The target was the 2-thiouridine synthetase TtuA-like N-terminal LIM domain-containing protein from Methanocorpusculum.

Target sequence: MKCSRCSREAVVTQPYSGLSLCELHAAADIAAKAKKEIRHRGGFPSGSKLFVEEDRTFRSFALRIFLADMLSARTDLLFVKDPKDADVILEPSTLDDTALLVLESVCAGTQDRLVDSGKGRIAPFSVIPTGEVFWYAQRHGYKGSKPKIGGNTAEFLAGFTAEHPGTRYALKNIRDALKLEDK

Starting binder sequence: DIRRLEKILEVLEEFKEVIKRKAKKSGDDDDDDKKKLQKKLDELKDLIRILKYFLKFMKKKEKKSKRKKRK

A model of the two together, with the target as the first chain:
């Protein structure tokens, strides 16, 4: 199994894009997607105070590693320990987390949770599948396991995504469209 | 809950028809508005399709649960 972008062996496969990626290209793909999502959400203005949500899983571990690397030259930014002091709150949520939230909220009749009223929240990994974020965490020394997500909605999403690889992105796009409904 | 999902699908189908009618009635005078409505319509169609399959999945789960209880 070879990388779609070079001759090295692939370590990540992406059914939704049809690509297989080696270690270097998989890491670059994650970084590029996360950076693009940050840009779409407004980025980090000069002097911004950033709070990184801690979920005690591979998600927040990976997010801290990614941010430290991406922002290494941004000496004007401050990481704060209290979200009340932050200009931007960084959420560790992944694409699968977002897709599941959409389905669960619709089924429960709590669609108002999908219209996030909190300004200054960015989830850089919301465009990246959970399995790729876990791989990224492991690449950087994460020792824990990936929690299993049970329940009928999660079971459906996993099965339906296997047959329709773009499903999670469709659900995320719906959430983004709901956030734009103000206009 | 299967009943709630059925009701939500009914409401979404009605909303889809409203958006479709608005997209056709906006005319060619404002291409940007028509494009935004069409994008919203396409996304709504995707949601409805996914929920229809989820409803089928939930009904299949309920049928299996009833068979196991009888054995």
């Amino acid at each position: 199994m070879k990388c779609s972008r070079c001759s090295r062996e692939a370590v990540v496969t992406q059914p939704y894009s049809g690509l297989s990626l080696c270690e270097l290209h998989a890491a670059a793909d994650i970084a590029a997607k996360a950076k693009k999502e940050i840009r779409h959400r407004g980025g980090f203005p000069s002097g911004s105070k950033l709070f990184v949500e801690e979920d005690r899983t591979f998600r927040s571990f990976a997010l801290r590693i990614f941010l430290a690397d991406m922002l290494s030259a941004r000496t004007d930014l401050l990481f704060v320990k209290d979200p009340k002091d932050a200009d931007v709150i960084l959420e560790p949520s992944t694409l699968d987390d977002t897709a599941l939230l959409v389905l669960e909220s619709v089924c429960a009749g709590t669609q108002d949770r999908l219209v996030d009223s909190g300004k200054g929240r960015i989830a850089p990994f919301s465009v990246i599948p959970t399995g790729e974020v876990f791989w990224y965490a492991q690449r950087h020394g994460y020792k824990g396991s990936k929690p299993k997500i049970g329940g009928n909605t999660a079971e459906f999403l996993a099965g339906f995504t296997a047959e329709h690889p773009g499903t999670r992105y469709a659900l995320k796009n719906i959430r983004d469209a709901l956030k734009l409904e103000d206009k | 809950d299967i009943r709630r999902l059925e009701k939500i699908l009914e409401v979404l189908e009605e909303f889809k028809e409203v958006i479709k009618r608005k997209a056709k009635k906006s005319g060619d005078d404002d291409d940007d508005d028509k494009k935004k409505l069409q994008k919203k319509l396409d996304e709504l169609k995707d949601l409805i399709r996914i929920l229809k399959y989820f409803l089928k999945f939930m009904k299949k789960k309920e049928k299996k649960s009833k068979r196991k209880k009888r054995k």

All structures and effects on binding described here were predicted by computation, and none was measured.

## Mutant 1: F54T/M58L

The double change F54T/M58L, in the binder's second helix, was inferior by the score to the starting design, which served as the baseline. It replaced an aromatic ring with a small polar side chain, and flexible methionine with branched leucine. Neither design could be placed reliably on the target, so contacts offered no explanation.

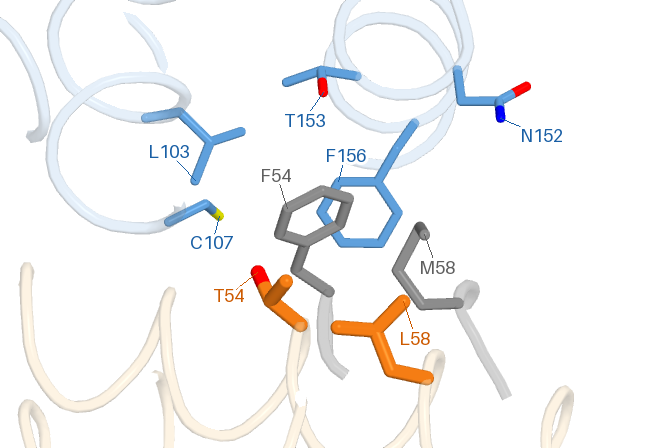
F54T/M58L is shown with target residues L103, C107, N152, T153 and F156, with old side chains in gray, new ones in orange and target residues in blue. Each close-up shows one of several predicted models, with close polar atoms joined by dashes; the text goes by what most predictions agree on, which may be fewer bonds.

## Mutant 2: F57L

F57L, in the same helix, also proved inferior by the score. Leucine kept the position hydrophobic but lacked the broad face of phenylalanine. With the binding geometry uncertain before and after, the decline could not be traced to a contact.

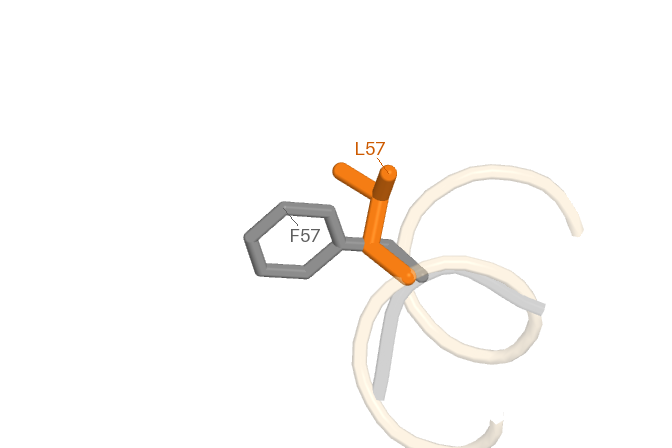
F57L is shown with the old binder laid onto the new pose and no target residue near enough to draw.

## Mutant 3: F54V

Made alone, F54V gave a design inferior to the baseline. Valine is smaller than phenylalanine, and its branching near the backbone suits helices poorly. Either property may have mattered, but there was again no dependable model of the complex.

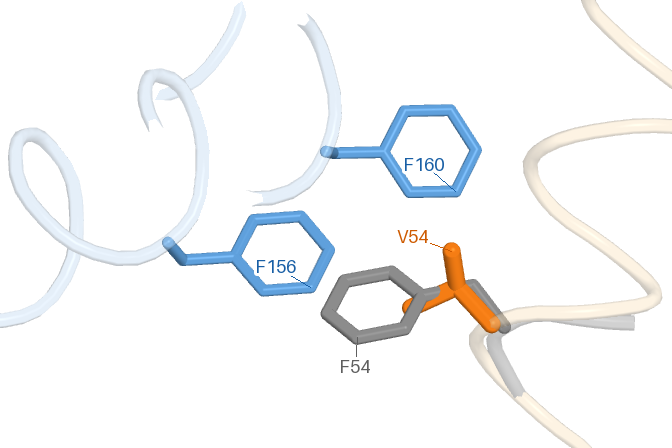
F54V appears with target F156 and F160, the old binder superimposed on the new pose.

## Mutant 4: F57A/M58V

The pair F57A/M58V was inferior by the score. Both changes removed hydrophobic bulk from the second helix, although the binder's placement remained too uncertain to say what either side chain touched.

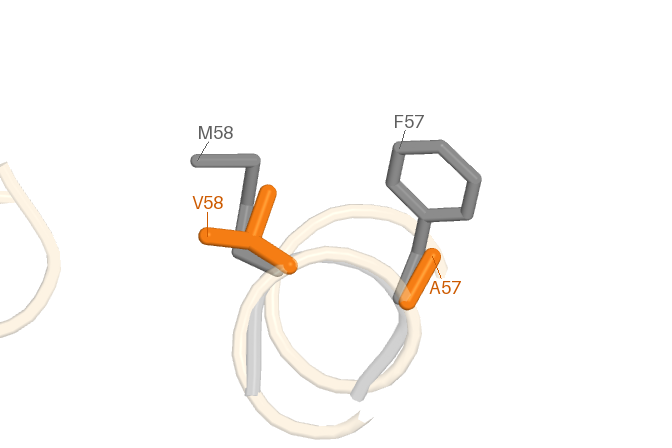
F57A/M58V is shown with the old binder overlaid on the new pose and no target residue within drawing range.

## Mutant 5: F57M

With F57M, the result was inferior, and the starting design remained the baseline. Methionine, like leucine, did not substitute for the ring, suggesting that position 57 needed more than hydrophobicity. No trustworthy contacts were available to test that inference.

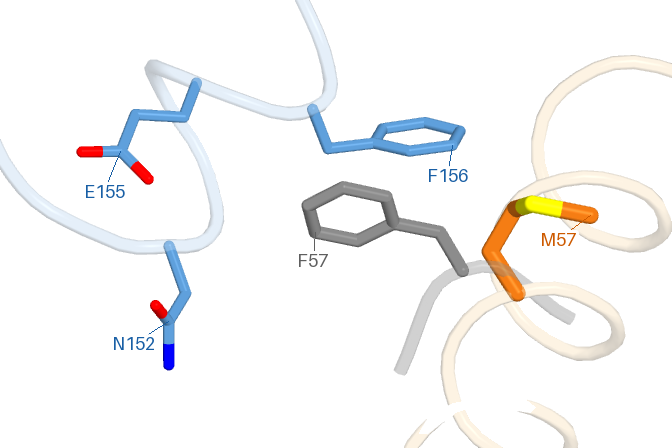
F57M is shown beside target N152, E155 and F156.

## Mutant 6: F15E

F15E, in the binder's first helix, was far superior by the score and became the baseline. The binder now took a well-defined position on the target, yet E15 itself made no persistent target contact, so direct contacts did not explain the gain. Exchanging a large hydrophobic group for a charged one may have discouraged competing arrangements, or suited a binder rich in lysine and arginine.

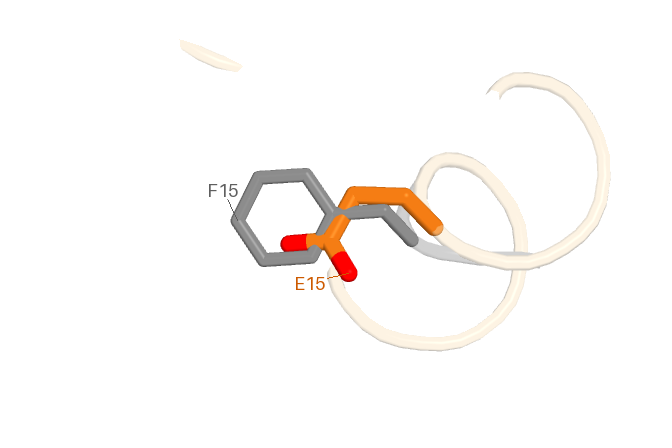
F15E is shown with no target residue close enough to be drawn.

## Mutant 7: K36S/I50Y

Against this new baseline, K36S/I50Y was far inferior. Both positions lay in the second helix, where K36 had no lasting contact with the target but I50 nestled against target F156, F160 and L171. The mutant lost its reliable placement. A longer, hydroxyl-bearing ring probably fitted that hydrophobic patch poorly, though the two changes were not tested separately.

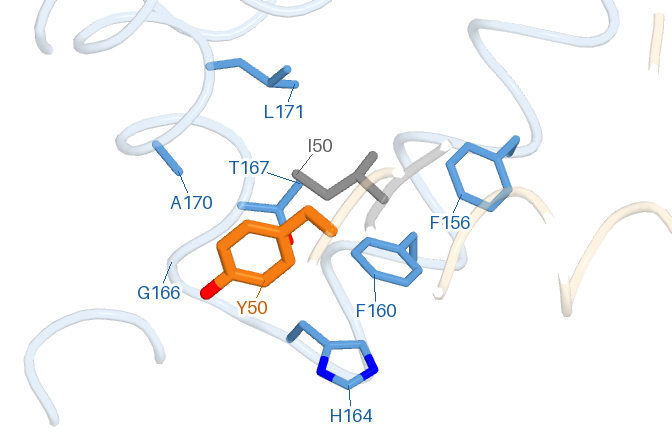
I50Y is shown among target residues including F156, F160, H164, T167 and L171.

## Mutant 8: K40L

K40L left the score essentially unchanged and was not kept. Neither lysine nor leucine at this second-helix position engaged the target consistently, which may explain why removing a charge made so little difference.

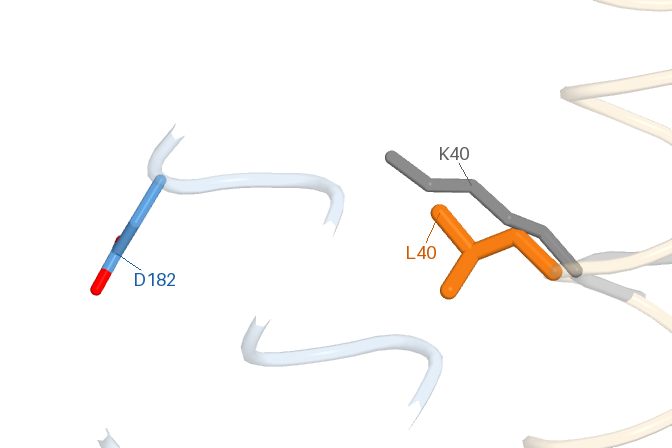
K40L is shown near target D182.

## Mutant 9: R4Q/L47M

Combining R4Q with L47M produced a design inferior by the score. In the first helix, R4 had rested against target A108, whereas Q4 formed a hydrogen bond to that residue's backbone. In the second, L47 had contacted target I174, and M47 reached L171 as well. These apparent gains did not account for the decline. The lost charge or methionine's greater flexibility may have outweighed them, but neither change could be singled out.

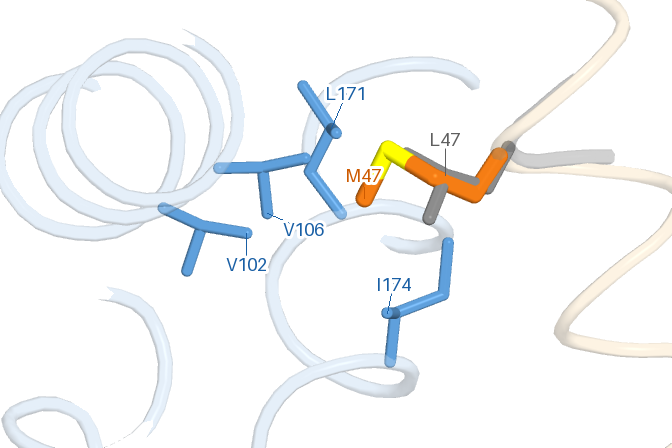
L47M is shown with target V102, V106, L171 and I174.

## Mutant 10: Y53V/F54L

Y53V/F54L was inferior to the baseline by a wide margin. Binder Y53 had lain against target F156 and F160, and its neighbor F54 against target C107, T153 and F156. Without the two rings, the complex was no longer predicted with confidence. Smaller aliphatic side chains presumably could not cover this aromatic surface as well, although the share of each change was unknown.

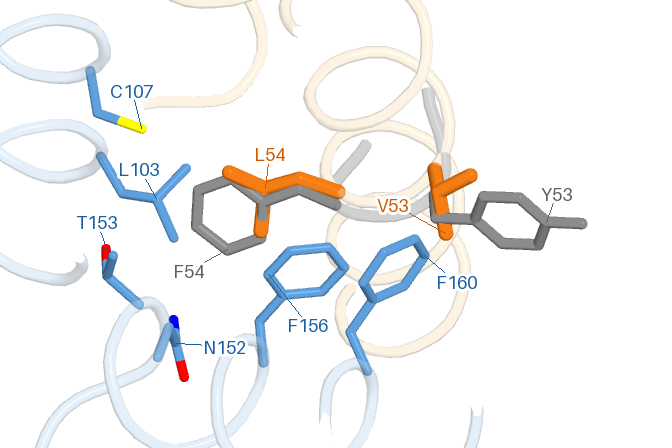
Y53V/F54L is shown with target L103, C107, N152, T153, F156 and F160.

## Mutant 11: L47V/F54V

The two valines of L47V/F54V made the design far inferior by the score. Binder L47 had met target I174, while F54 covered target C107, T153 and F156; the mutant had no well-defined binding geometry. Shortening both side chains may have left gaps at separate points along the interface, and valine may also have destabilized the helix.

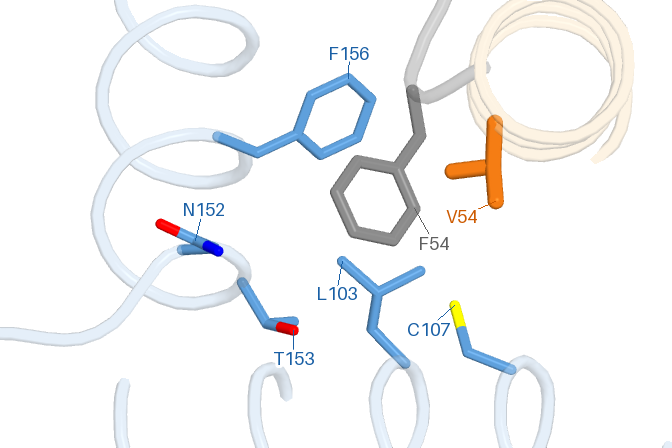
F54V is shown beside target L103, C107, N152, T153 and F156.

## Mutant 12: K61M

K61M, farther along the second helix, was inferior to the baseline. K61 had formed a salt bridge with target E155, whereas M61 only grazed target N152. Elsewhere, binder L51 gained a contact with target V106. Because methionine has a similar length to lysine but no charge, the result suggested that the charge pair was worth keeping.

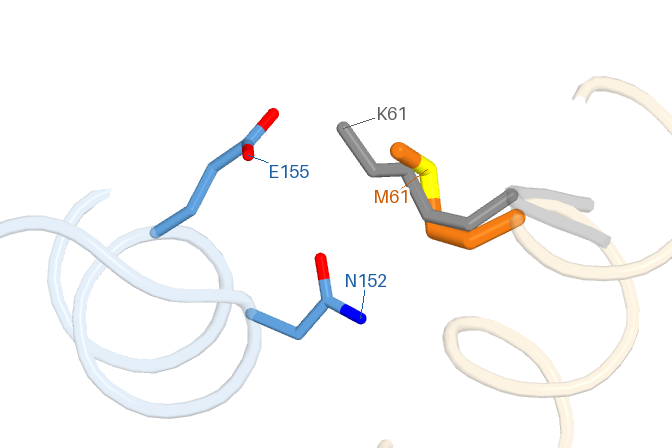
K61M is shown with target N152 and E155.

## Mutant 13: I50V

The single change I50V was far inferior by the score. Isoleucine had fitted against target F156, F160 and L171, and with just one carbon fewer the binder could no longer be positioned reliably. Valine probably fell short of filling the space. Together with the tyrosine-containing mutant, this suggested a site with a narrow tolerance for size and shape.

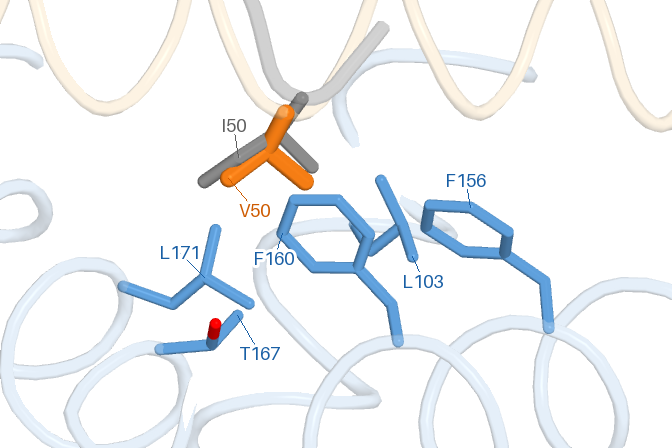
I50V is shown among target L103, F156, F160, T167 and L171.

## Mutant 14: E43D

E43D proved superior by the score and joined F15E in the baseline. Both glutamate and aspartate at this second-helix position only brushed target N173, I174 and A177. The differences appeared elsewhere: binder K40 formed a salt bridge with target E181, and binder L51 settled against target V106. The shorter side chain may have let the helix seat differently while keeping its charge. The L51 contact was no guarantee of improvement, since it had also appeared with K61M.

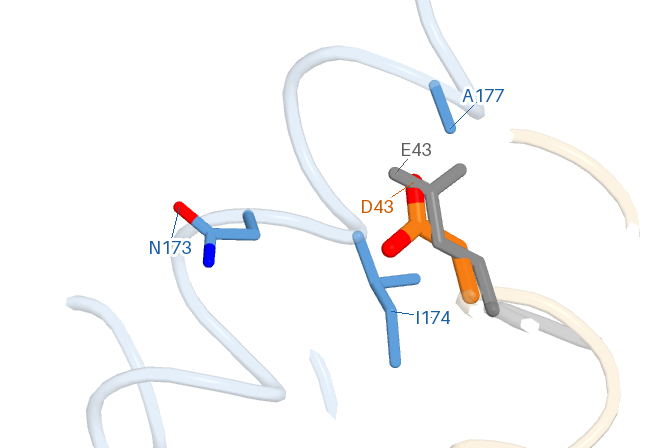
E43D is shown beside target N173, I174 and A177.

## Mutant 15: I8F/L51F

I8F/L51F was superior to the updated baseline, and both changes were kept. In the first helix, I8 had touched target V106 and C107; F8 retained V106 and exchanged C107 for Q111, I174 and L178. In the second, F51 kept leucine's contact with target V106 and added L103 and L171. Each ring thus bridged helical segments far apart in the target's sequence, plausibly filling hydrophobic space more completely, although neither could be credited alone.

Other contacts shifted too. Binder R4 formed a hydrogen bond to the backbone of target C107, and binder L5 and L44 met target C107 and A177, respectively. The salt bridge from binder K40 to target E181 disappeared, suggesting that it was dispensable.

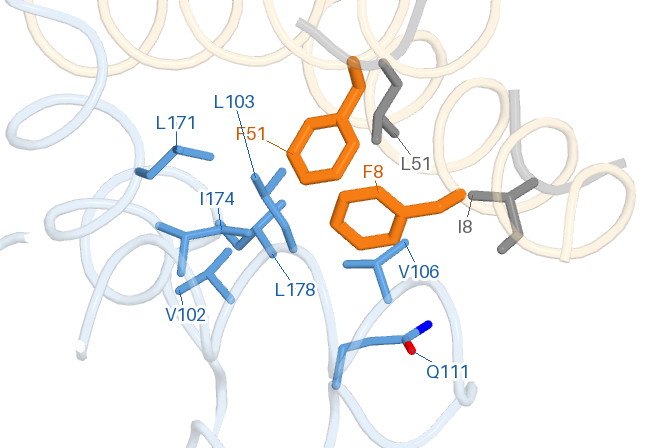
I8F/L51F is shown with target V102, L103, V106, Q111, L171, I174 and L178.

## What the target wanted from a binder

The best design overall carried I8F/F15E/E43D/L51F. It was far superior to the start by the score, and its interface was predicted with confidence.

Final binder sequence: DIRRLEKFLEVLEEEKEVIKRKAKKSGDDDDDDKKKLQKKLDDLKDLIRIFKYFLKFMKKKEKKSKRKKRK

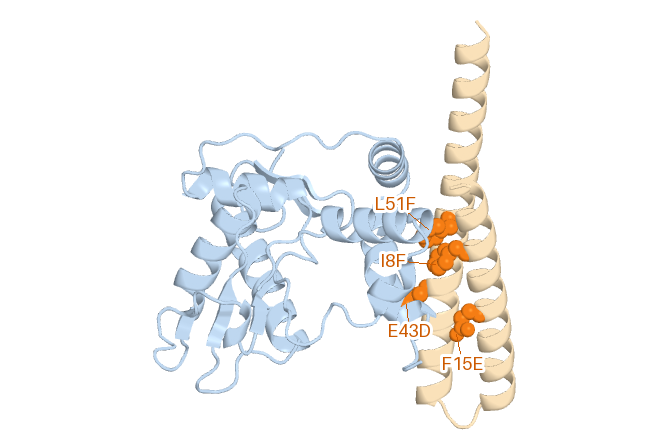
The whole final complex is shown with the target in pale blue, the binder in pale orange and the side chains that differ from the start as orange spheres.

The predictions favored a broad hydrophobic face, carried mainly by the binder's second helix, against target L103, V106, C107, F156, F160, L171 and I174. Isoleucine at binder position 50 had the clearest individual support. Paired changes supported leucine at 47 and aromatic rings at 8, 51, 53 and 54. Binder F57, which finally lay against target N152, E155 and F156, was preferred to every replacement tried, though only in the poorly placed starting design.

Around this core, the predictions favored a positive charge at binder position 61 opposite target E155, aspartate over glutamate at 43, and glutamate over phenylalanine at 15, outside the contact surface. Binder R4 and R49 supplied modelled hydrogen bonds to the target's C107 backbone and H164, respectively, but neither was tested alone. The predictions argued against shrinking the core side chains, particularly to valine, against neutralizing position 61 and, less certainly, against placing tyrosine at 50.